# Mutating a nanobody against a Chitinophaga antitoxin domain

The target is an antitoxin Xre/MbcA/ParS-like toxin-binding domain-containing protein from Chitinophaga cymbidii: MEILNHVDKRISKDQLVELKDVICLSYQEIAELLDLTDRTLYLKKSGEVFSVSVSDHLYSLAYLYSSVYRAFMNKARADKWMRRPSKAFRNKTPLALCNTNIGMLAVEEELKRLKMGIY

The starting binder is a nanobody: QVQLVESGGGLVQAGGSLRLSCAASGFTISEYETWWYRQAPGKEREWVAAIYGSGDSTWYADSVKGRFTISRDNAKNTVYLQMNSLKPEDTAVYYCNVFNVSREKNLNIYWGQGTQVTVSA

A model of the two together, with the target as the first chain:
């Protein structure tokens, strides 16, 4: 029952802007992750909501960043890690992989290995 | 109605102290991670400090470690930033933010309006 209550949740333009500012992405960067144009995001009005699929993607991105922030316990180092090319990702950044759910899962798995390997 | 309100900013001489407050209404602040950011004129917004969970986990940017302390008063539903040994480069608008993502796909992000801190030489 609780799962059904959350299936259709949609994220508003305002929530996207606030998330973008928290995780330090430009409009261009977050549009690229969602497979949207800067123009599409710019033209969406305050209070308008995204589709369920775009909203789920934004939720997954937010959840991943929350996990990254908790793992590093330092926002500046966490943000830098998300933007640092890595051989584990064939010289792509973790952020570049966040355009797909599978990519975000791969980032989460690497984060888990990093937590174990650091110590 | 969900709201975060910063207060406690002002003008202070270098070496002085200020205590900023972030008062929450419409939700229980202890259930969220609370972040302090600052933005100086012409600069990008930068993270300063964070507190989450039971209030025992705190994090600080390198530039403020040892000088700033974040804390929370659950009875007042308020997070504080104690700023000591202030320097002119600490001059900025200070913002508090709460960020919470739950397994039930709740995404809660709230920003305050900001409070100005000015540190004179």
């Amino acid at each position: 029952m609780e799962i059904l209550n959350h299936v259709d949740k949609r994220i508003s333009k305002d929530q996207l802007v606030e998330l973008k500012d928290v995780i330090c992405l430009s409009y261009q960067e977050i549009a690229e992750l969602l497979d949207l144009t800067d123009r599409t995001l710019y033209l969406k009005k305050s209070g308008e909501v995204f589709s369920v699929s775009v909203s789920d993607h934004l939720y997954s991105l937010a959840y991943l960043y929350s996990s990254v922030y908790r793992a590093f316990m330092n926002k500046a180092r966490a943000d830098k890690w998300m933007r640092r090319p890595s051989k584990a990702f064939r010289n792509k950044t973790p952020l570049a992989l966040c355009n797909t759910n599978i990519g975000m899962l791969a980032v989460e798995e690497e984060l888990k290995r990093l937590k174990m390997g650091i110590y | 109605q969900v709201q975060l309100v910063e207060s406690g900013g002002g003008l202070v001489q270098a070496g002085g102290s200020l205590r900023l407050s972030c008062a929450a209404s419409g939700f229980t602040i202890s259930e969220y991670e609370t972040w302090w950011y600052r933005q100086a004129p012409g600069k990008e917004r930068e993270w300063v400090a964070a507190i989450y969970g039971s209030g025992d986990s705190t994090w600080y940017a390198d530039s403020v470690k040892g000088r700033f302390t974040i804390s929370r008063d659950n009875a007042k539903n308020t997070v504080y930033l104690q700023m000591n040994s202030l320097k002119p480069e600490d001059t900025a608008v200070y913002y508090c933010n709460v960020f919470n993502v739950s397994r039930e796909k709740n995404l809660n992000i709230y920003w305050g309006q900001g409070t100005q801190v000015t540190v004179s030489a």

The site is mostly helical. Target I11, L19, V22, Y59, A62 and Y63 offer greasy surface to the nanobody's CDR3 loop, with acidic D56 alongside. Target R70 faces CDR1 and CDR2, while N74 and K75 meet framework aromatics.

All structures and binding effects here are computed, not measured. Numbering runs sequentially along each chain, without an antibody scheme. Mutations are always in the binder, and each mutant is built on and compared with the best so far, the working design.

## CDR2 and the flanks of CDR3

Problem: S54, in CDR2, has no lasting contact with the target. Is S54→D a predicted improvement or a regression?

Solution: Neither; it performs on par and is set aside. The aspartate finds no stable partner either.

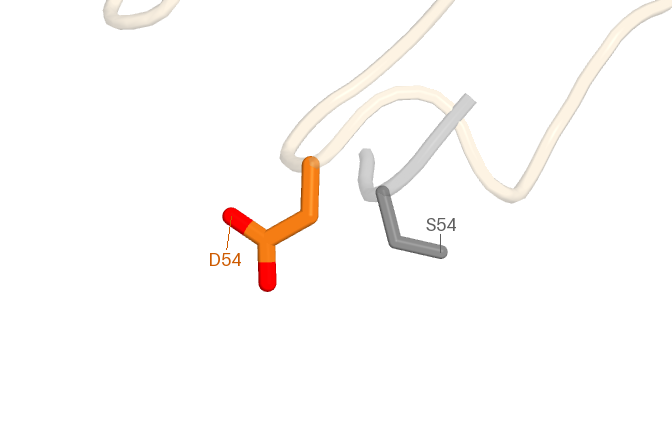
S54→D, with no target residue near enough to draw; close-ups show old side chains in gray, new ones in orange and target residues in blue. In every panel, a dashed line is a polar contact in that particular model; only those that persist from model to model count as bonds in the text.

Problem: In CDR2, Y52 rests against target R70. In CDR3, E104 grazes target K9, and L107 lies on target I11 while its backbone hydrogen-bonds to target Q15. Does Y52→G + E104→K + L107→E cost any predicted binding?

Solution: Yes, a great deal, and no reliable bound structure emerges. A charge at the greasy 107 site is one suspect, but the three mutations cannot be separated.

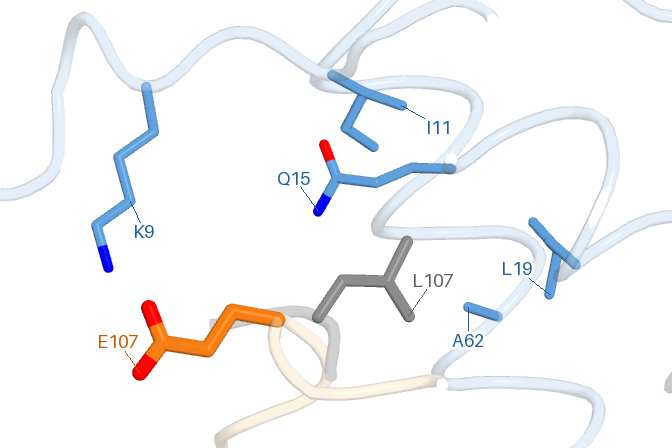
L107→E overlaid on the earlier pose, with target K9, I11, Q15, L19 and A62.

Problem: Y110, at the end of CDR3, only brushes target E18. Would Y110→E be expected to raise or lower binding?

Solution: Lower it sharply, leaving no convincing pose. So light a contact hardly explains this, though the new acid may be repelled by target E18.

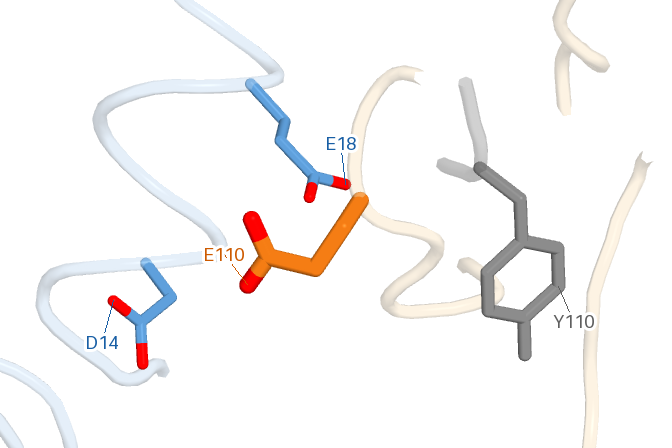
Y110→E overlaid on the earlier pose, with target D14 and E18.

## CDR3 and the nonpolar patch

Problem: F99, in CDR3, sits against target V22, A62 and S66. Does F99→L improve the modelled fit?

Solution: No, predicted binding is about unchanged, so F99 stays for now. Leucine holds no consistent contact. Binder K105 picks up target K9, while binder W111 leaves target V22. The aromatic ring appears dispensable.

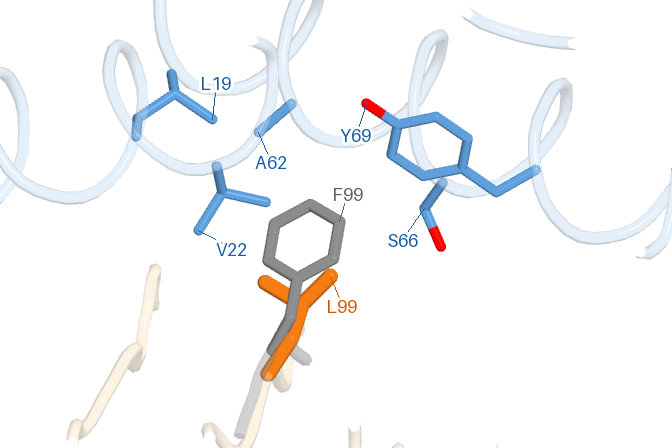
F99→L with target L19, V22, A62, S66 and Y69.

Problem: L107 covers target I11, with a backbone hydrogen bond to target Q15. How would predicted binding shift with L107→N?

Solution: It would likely weaken greatly, and the complex can no longer be placed with confidence. Asparagine is close to leucine in size but polar, which suggests this spot needs a hydrophobic side chain.

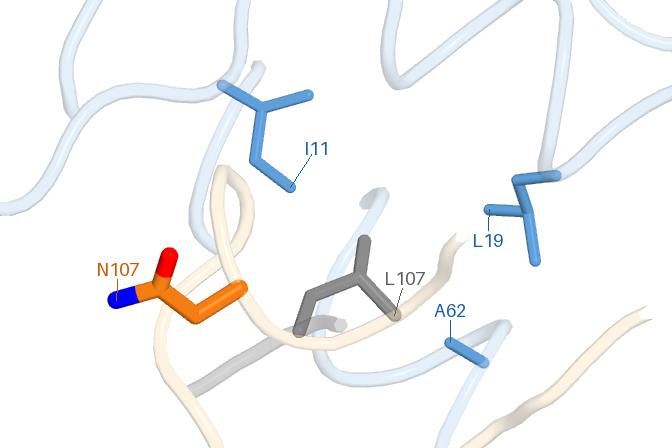
L107→N overlaid on the earlier pose, with target I11, L19 and A62.

Problem: F99 still contacts target V22, A62 and S66. Is predicted binding worse or better with F99→I?

Solution: Better, and this becomes the working design. Isoleucine keeps the contact with target V22, and the backbone of binder K105 gains a hydrogen bond to target K9. Since leucine brought no gain, shape probably matters: branching near the backbone may help seat the loop.

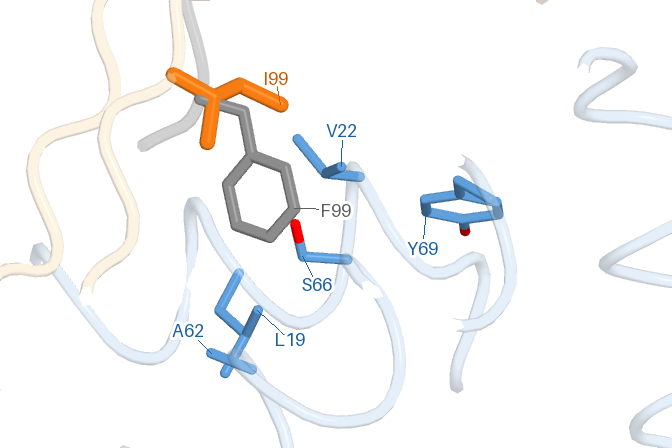
F99→I with target L19, V22, A62, S66 and Y69.

## Around target D56 and R70

Problem: Y52 now hydrogen-bonds to and leans on target R70, and S54 remains unengaged. K105, in CDR3, forms a salt bridge with target D56 and contacts target H6, V7, K9 and Y59. Is Y52→M + S54→D + K105→R a predicted improvement or a regression?

Solution: An improvement, and all three carry forward. R105 keeps the salt bridge and also lies against target D56. M52 only skims target R70, D54 still has no partner, and binder W59 gains target Y69. Arginine's broad, charged tip may suit the site, but no single mutation can take the credit.

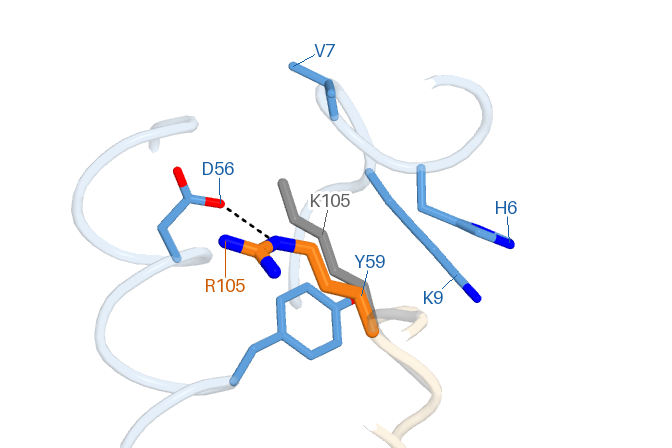
K105→R with target H6, V7, K9, D56 and Y59.

Problem: E33, in CDR1, forms a salt bridge with target R70. Does E33→W cost any predicted binding?

Solution: Yes, heavily. Tryptophan spreads over target S66, Y69 and R70, but the salt bridge is gone. Binder R105 also loses its backbone bond to target K9, and binder W111 slips off target V22. Extra surface apparently cannot replace the charge pair.

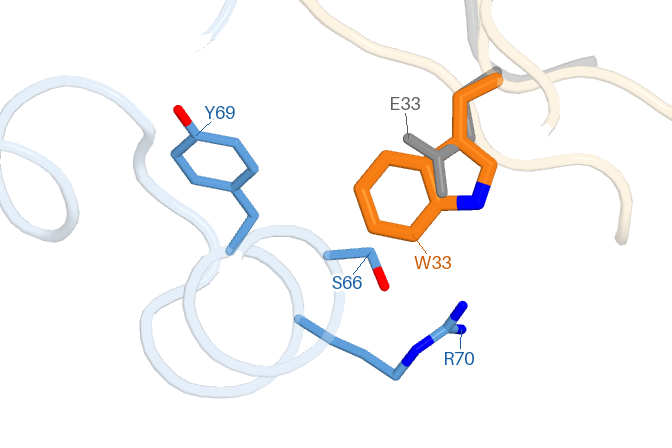
E33→W with target S66, Y69 and R70.

## CDR3 along target Y59 and Y63

Problem: V101 nestles against target A62, Y63 and S66. R103 hydrogen-bonds to and rests on target Y63, and R105 engages target H6, K9, D56 and Y59. Would V101→T + R103→P + R105→P be expected to raise or lower binding?

Solution: Lower it drastically, with no dependable pose. Prolines restrict the backbone and lack its amide hydrogen, so they may distort the loop, and the salt bridge becomes impossible. The individual effects are unresolved.

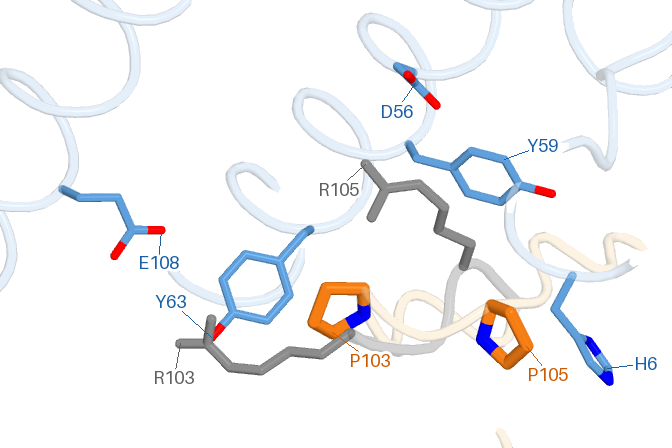
R105→P and R103→P with target H6, D56, Y59, Y63 and E108.

Problem: V101 and R103 both touch target Y63, while L107 now contacts target I11, Q15, L19, Y59 and A62. Does V101→F + R103→Y + L107→I improve the modelled fit?

Solution: No, predicted binding worsens. I107 keeps leucine's contacts. F101 reaches target L19 and V22 but leaves Y63, which binder Y103 scarcely meets. The contacts from binder R105 to target K9 and binder W111 to target V22 also go. A looser hold on target Y63 may contribute.

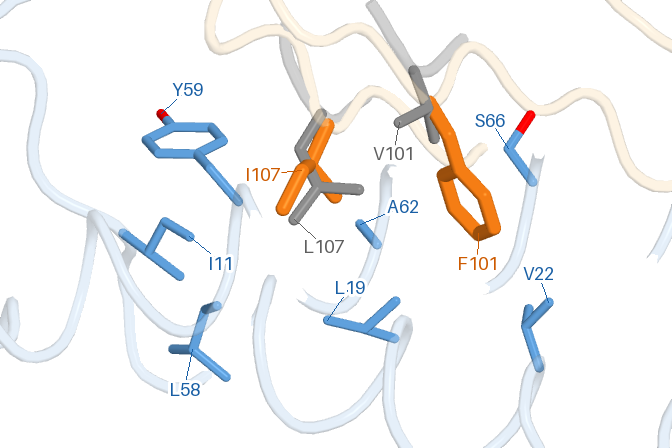
L107→I and V101→F with target I11, L19, V22, Y59, A62 and S66.

Problem: E33 pairs with target R70, R105 pairs with target D56, and V101 sits on target A62, Y63 and S66. How would predicted binding shift with E33→G + V101→L + R105→Y?

Solution: It would likely weaken severely, and no trustworthy pose is found. Removing both salt bridges is a plausible cause, which leaves the effect of L101 unknown.

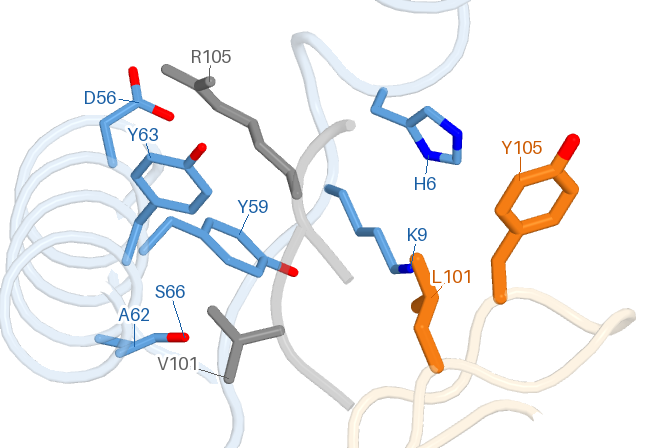
R105→Y and V101→L overlaid on the earlier pose, with target H6, K9, D56, Y59, A62 and Y63.

Problem: R103 lies on target Y63 and hydrogen-bonds to it. Is predicted binding worse or better with R103→Q?

Solution: Neither, so R103 stays. The backbones of binder Q103 and S102 now bond to target Y63, perhaps offsetting lost contacts from binder R105 to target K9 and binder L107 to target A62. A positive charge seems optional here.

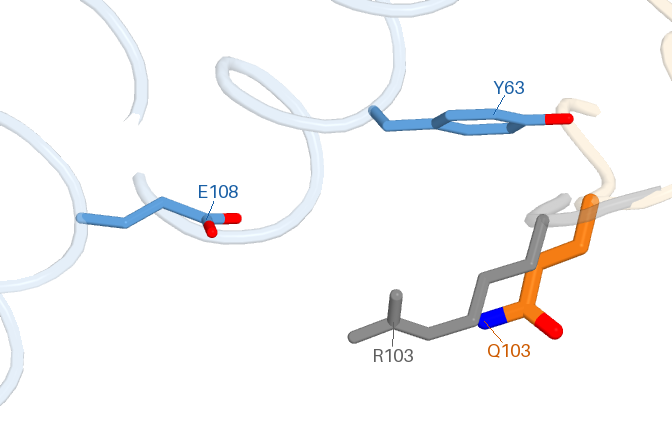
R103→Q with target Y63 and E108.

Problem: R105 pairs with target D56, lies along target H6 and Y59, and bonds through its backbone to target K9 and Y59. Is R105→F a predicted improvement or a regression?

Solution: A large regression. Phenylalanine still meets target H6 and Y59 but loses D56 and K9, and binder L107 comes away from target L19. The charge that lysine and arginine share is probably what this position needs.

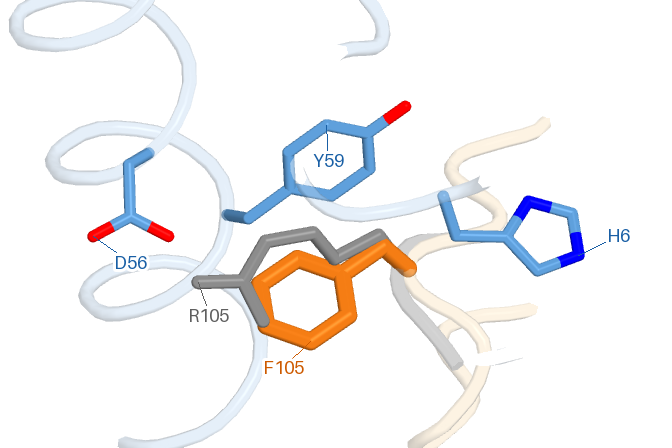
R105→F with target H6, D56 and Y59.

## Target R70, Y63 and the nonpolar patch

Problem: E33 holds its salt bridge to target R70. Does E33→D cost any predicted binding?

Solution: No, it gains, and D33 joins the working design. The bridge survives, and binder D54, idle until now, forms another to the same arginine. Binder R105 adds a hydrogen bond to the backbone of target K9, though binder W111 leaves target V22. The shorter acid may let both aspartates share R70.

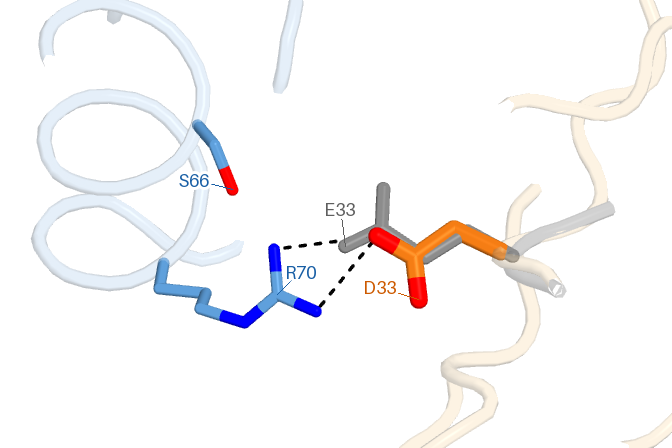
E33→D with target S66 and R70.

Problem: S102, in CDR3, makes glancing contact with target Y63. Would S102→T be expected to raise or lower binding?

Solution: Neither; it would likely leave binding unchanged, and serine is kept. Binder W111 regains target V22, but threonine remains peripheral, so its extra methyl probably has little to do.

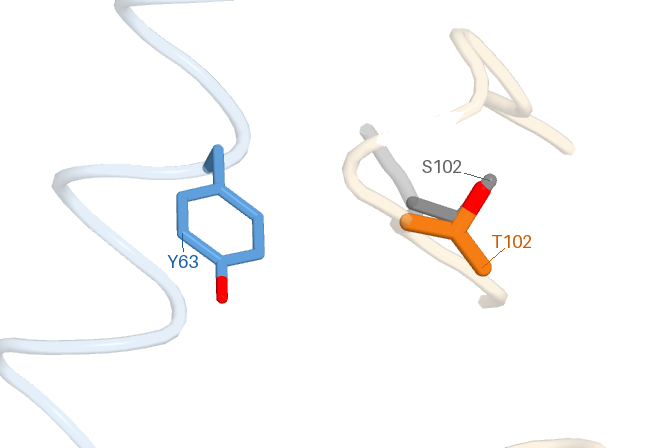
S102→T with target Y63.

Problem: D33 is paired with target R70. Does D33→N improve the modelled fit?

Solution: No, predicted binding worsens. Asparagine hardly reaches target R70, and binder L107 loses target L19. With nearly the same shape but no charge, this mutant points to the salt bridge as what matters.

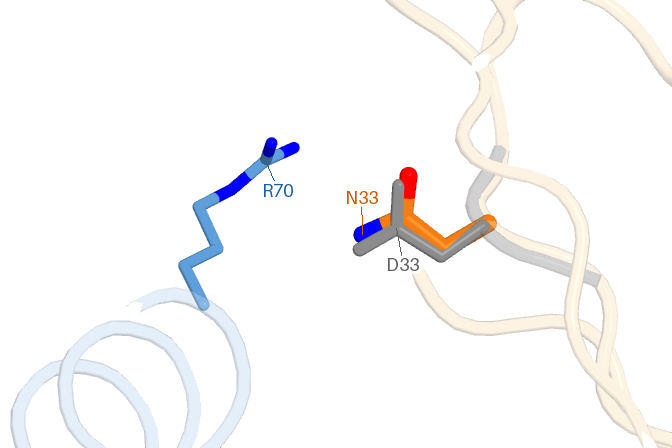
D33→N with target R70.

Problem: In CDR3, N97 grazes target V22, R103 bonds to target Y63, and L107 contacts target I11, Q15, L19 and Y59. How would predicted binding shift with N97→F + R103→W + L107→Y?

Solution: It would likely weaken a great deal, with no credible pose. Three aromatics may crowd the loop, though none is tested alone.

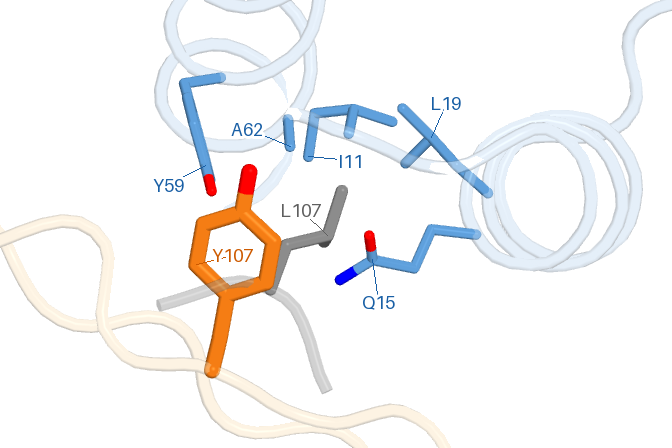
L107→Y overlaid on the earlier pose, with target I11, Q15, L19, Y59 and A62.

## The whole interface

The best design carries E33→D + Y52→M + S54→D + F99→I + K105→R: QVQLVESGGGLVQAGGSLRLSCAASGFTISEYDTWWYRQAPGKEREWVAAIMGDGDSTWYADSVKGRFTISRDNAKNTVYLQMNSLKPEDTAVYYCNVINVSRERNLNIYWGQGTQVTVSA

Its interface is modelled with confidence, and its predicted binding is far better than the starting nanobody's.

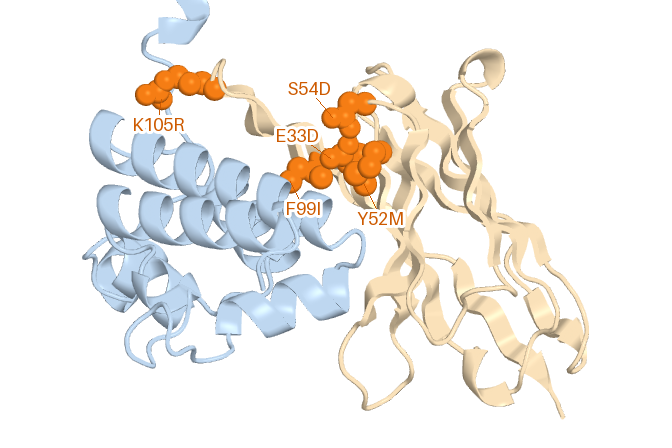
The final complex, with the target in pale blue, the binder in pale orange and side chains that differ from the start as orange spheres.

The predictions favor charge pairs on either side of a nonpolar center. Target R70 wants an acid at binder position 33, preferably aspartate, which D54 can then join. Target D56 wants a long, positive side chain at 105.

Between them, the modelled interface favors aliphatic residues: leucine at 107 against target I11, L19 and Y59, and isoleucine at 99. Binder V101 covers target A62 and Y63, though it is never varied alone. Position 103 accepts arginine or glutamine, and 102 serine or threonine. Binder W35, Y37, W47, W59 and I109 supply further packing but remain untested.

The predictions argue against neutral or aromatic replacements at 33, an aromatic at 105, a polar residue at 107 and glutamate at 110. Combinations that load CDR3 with prolines or bulky rings also fare poorly.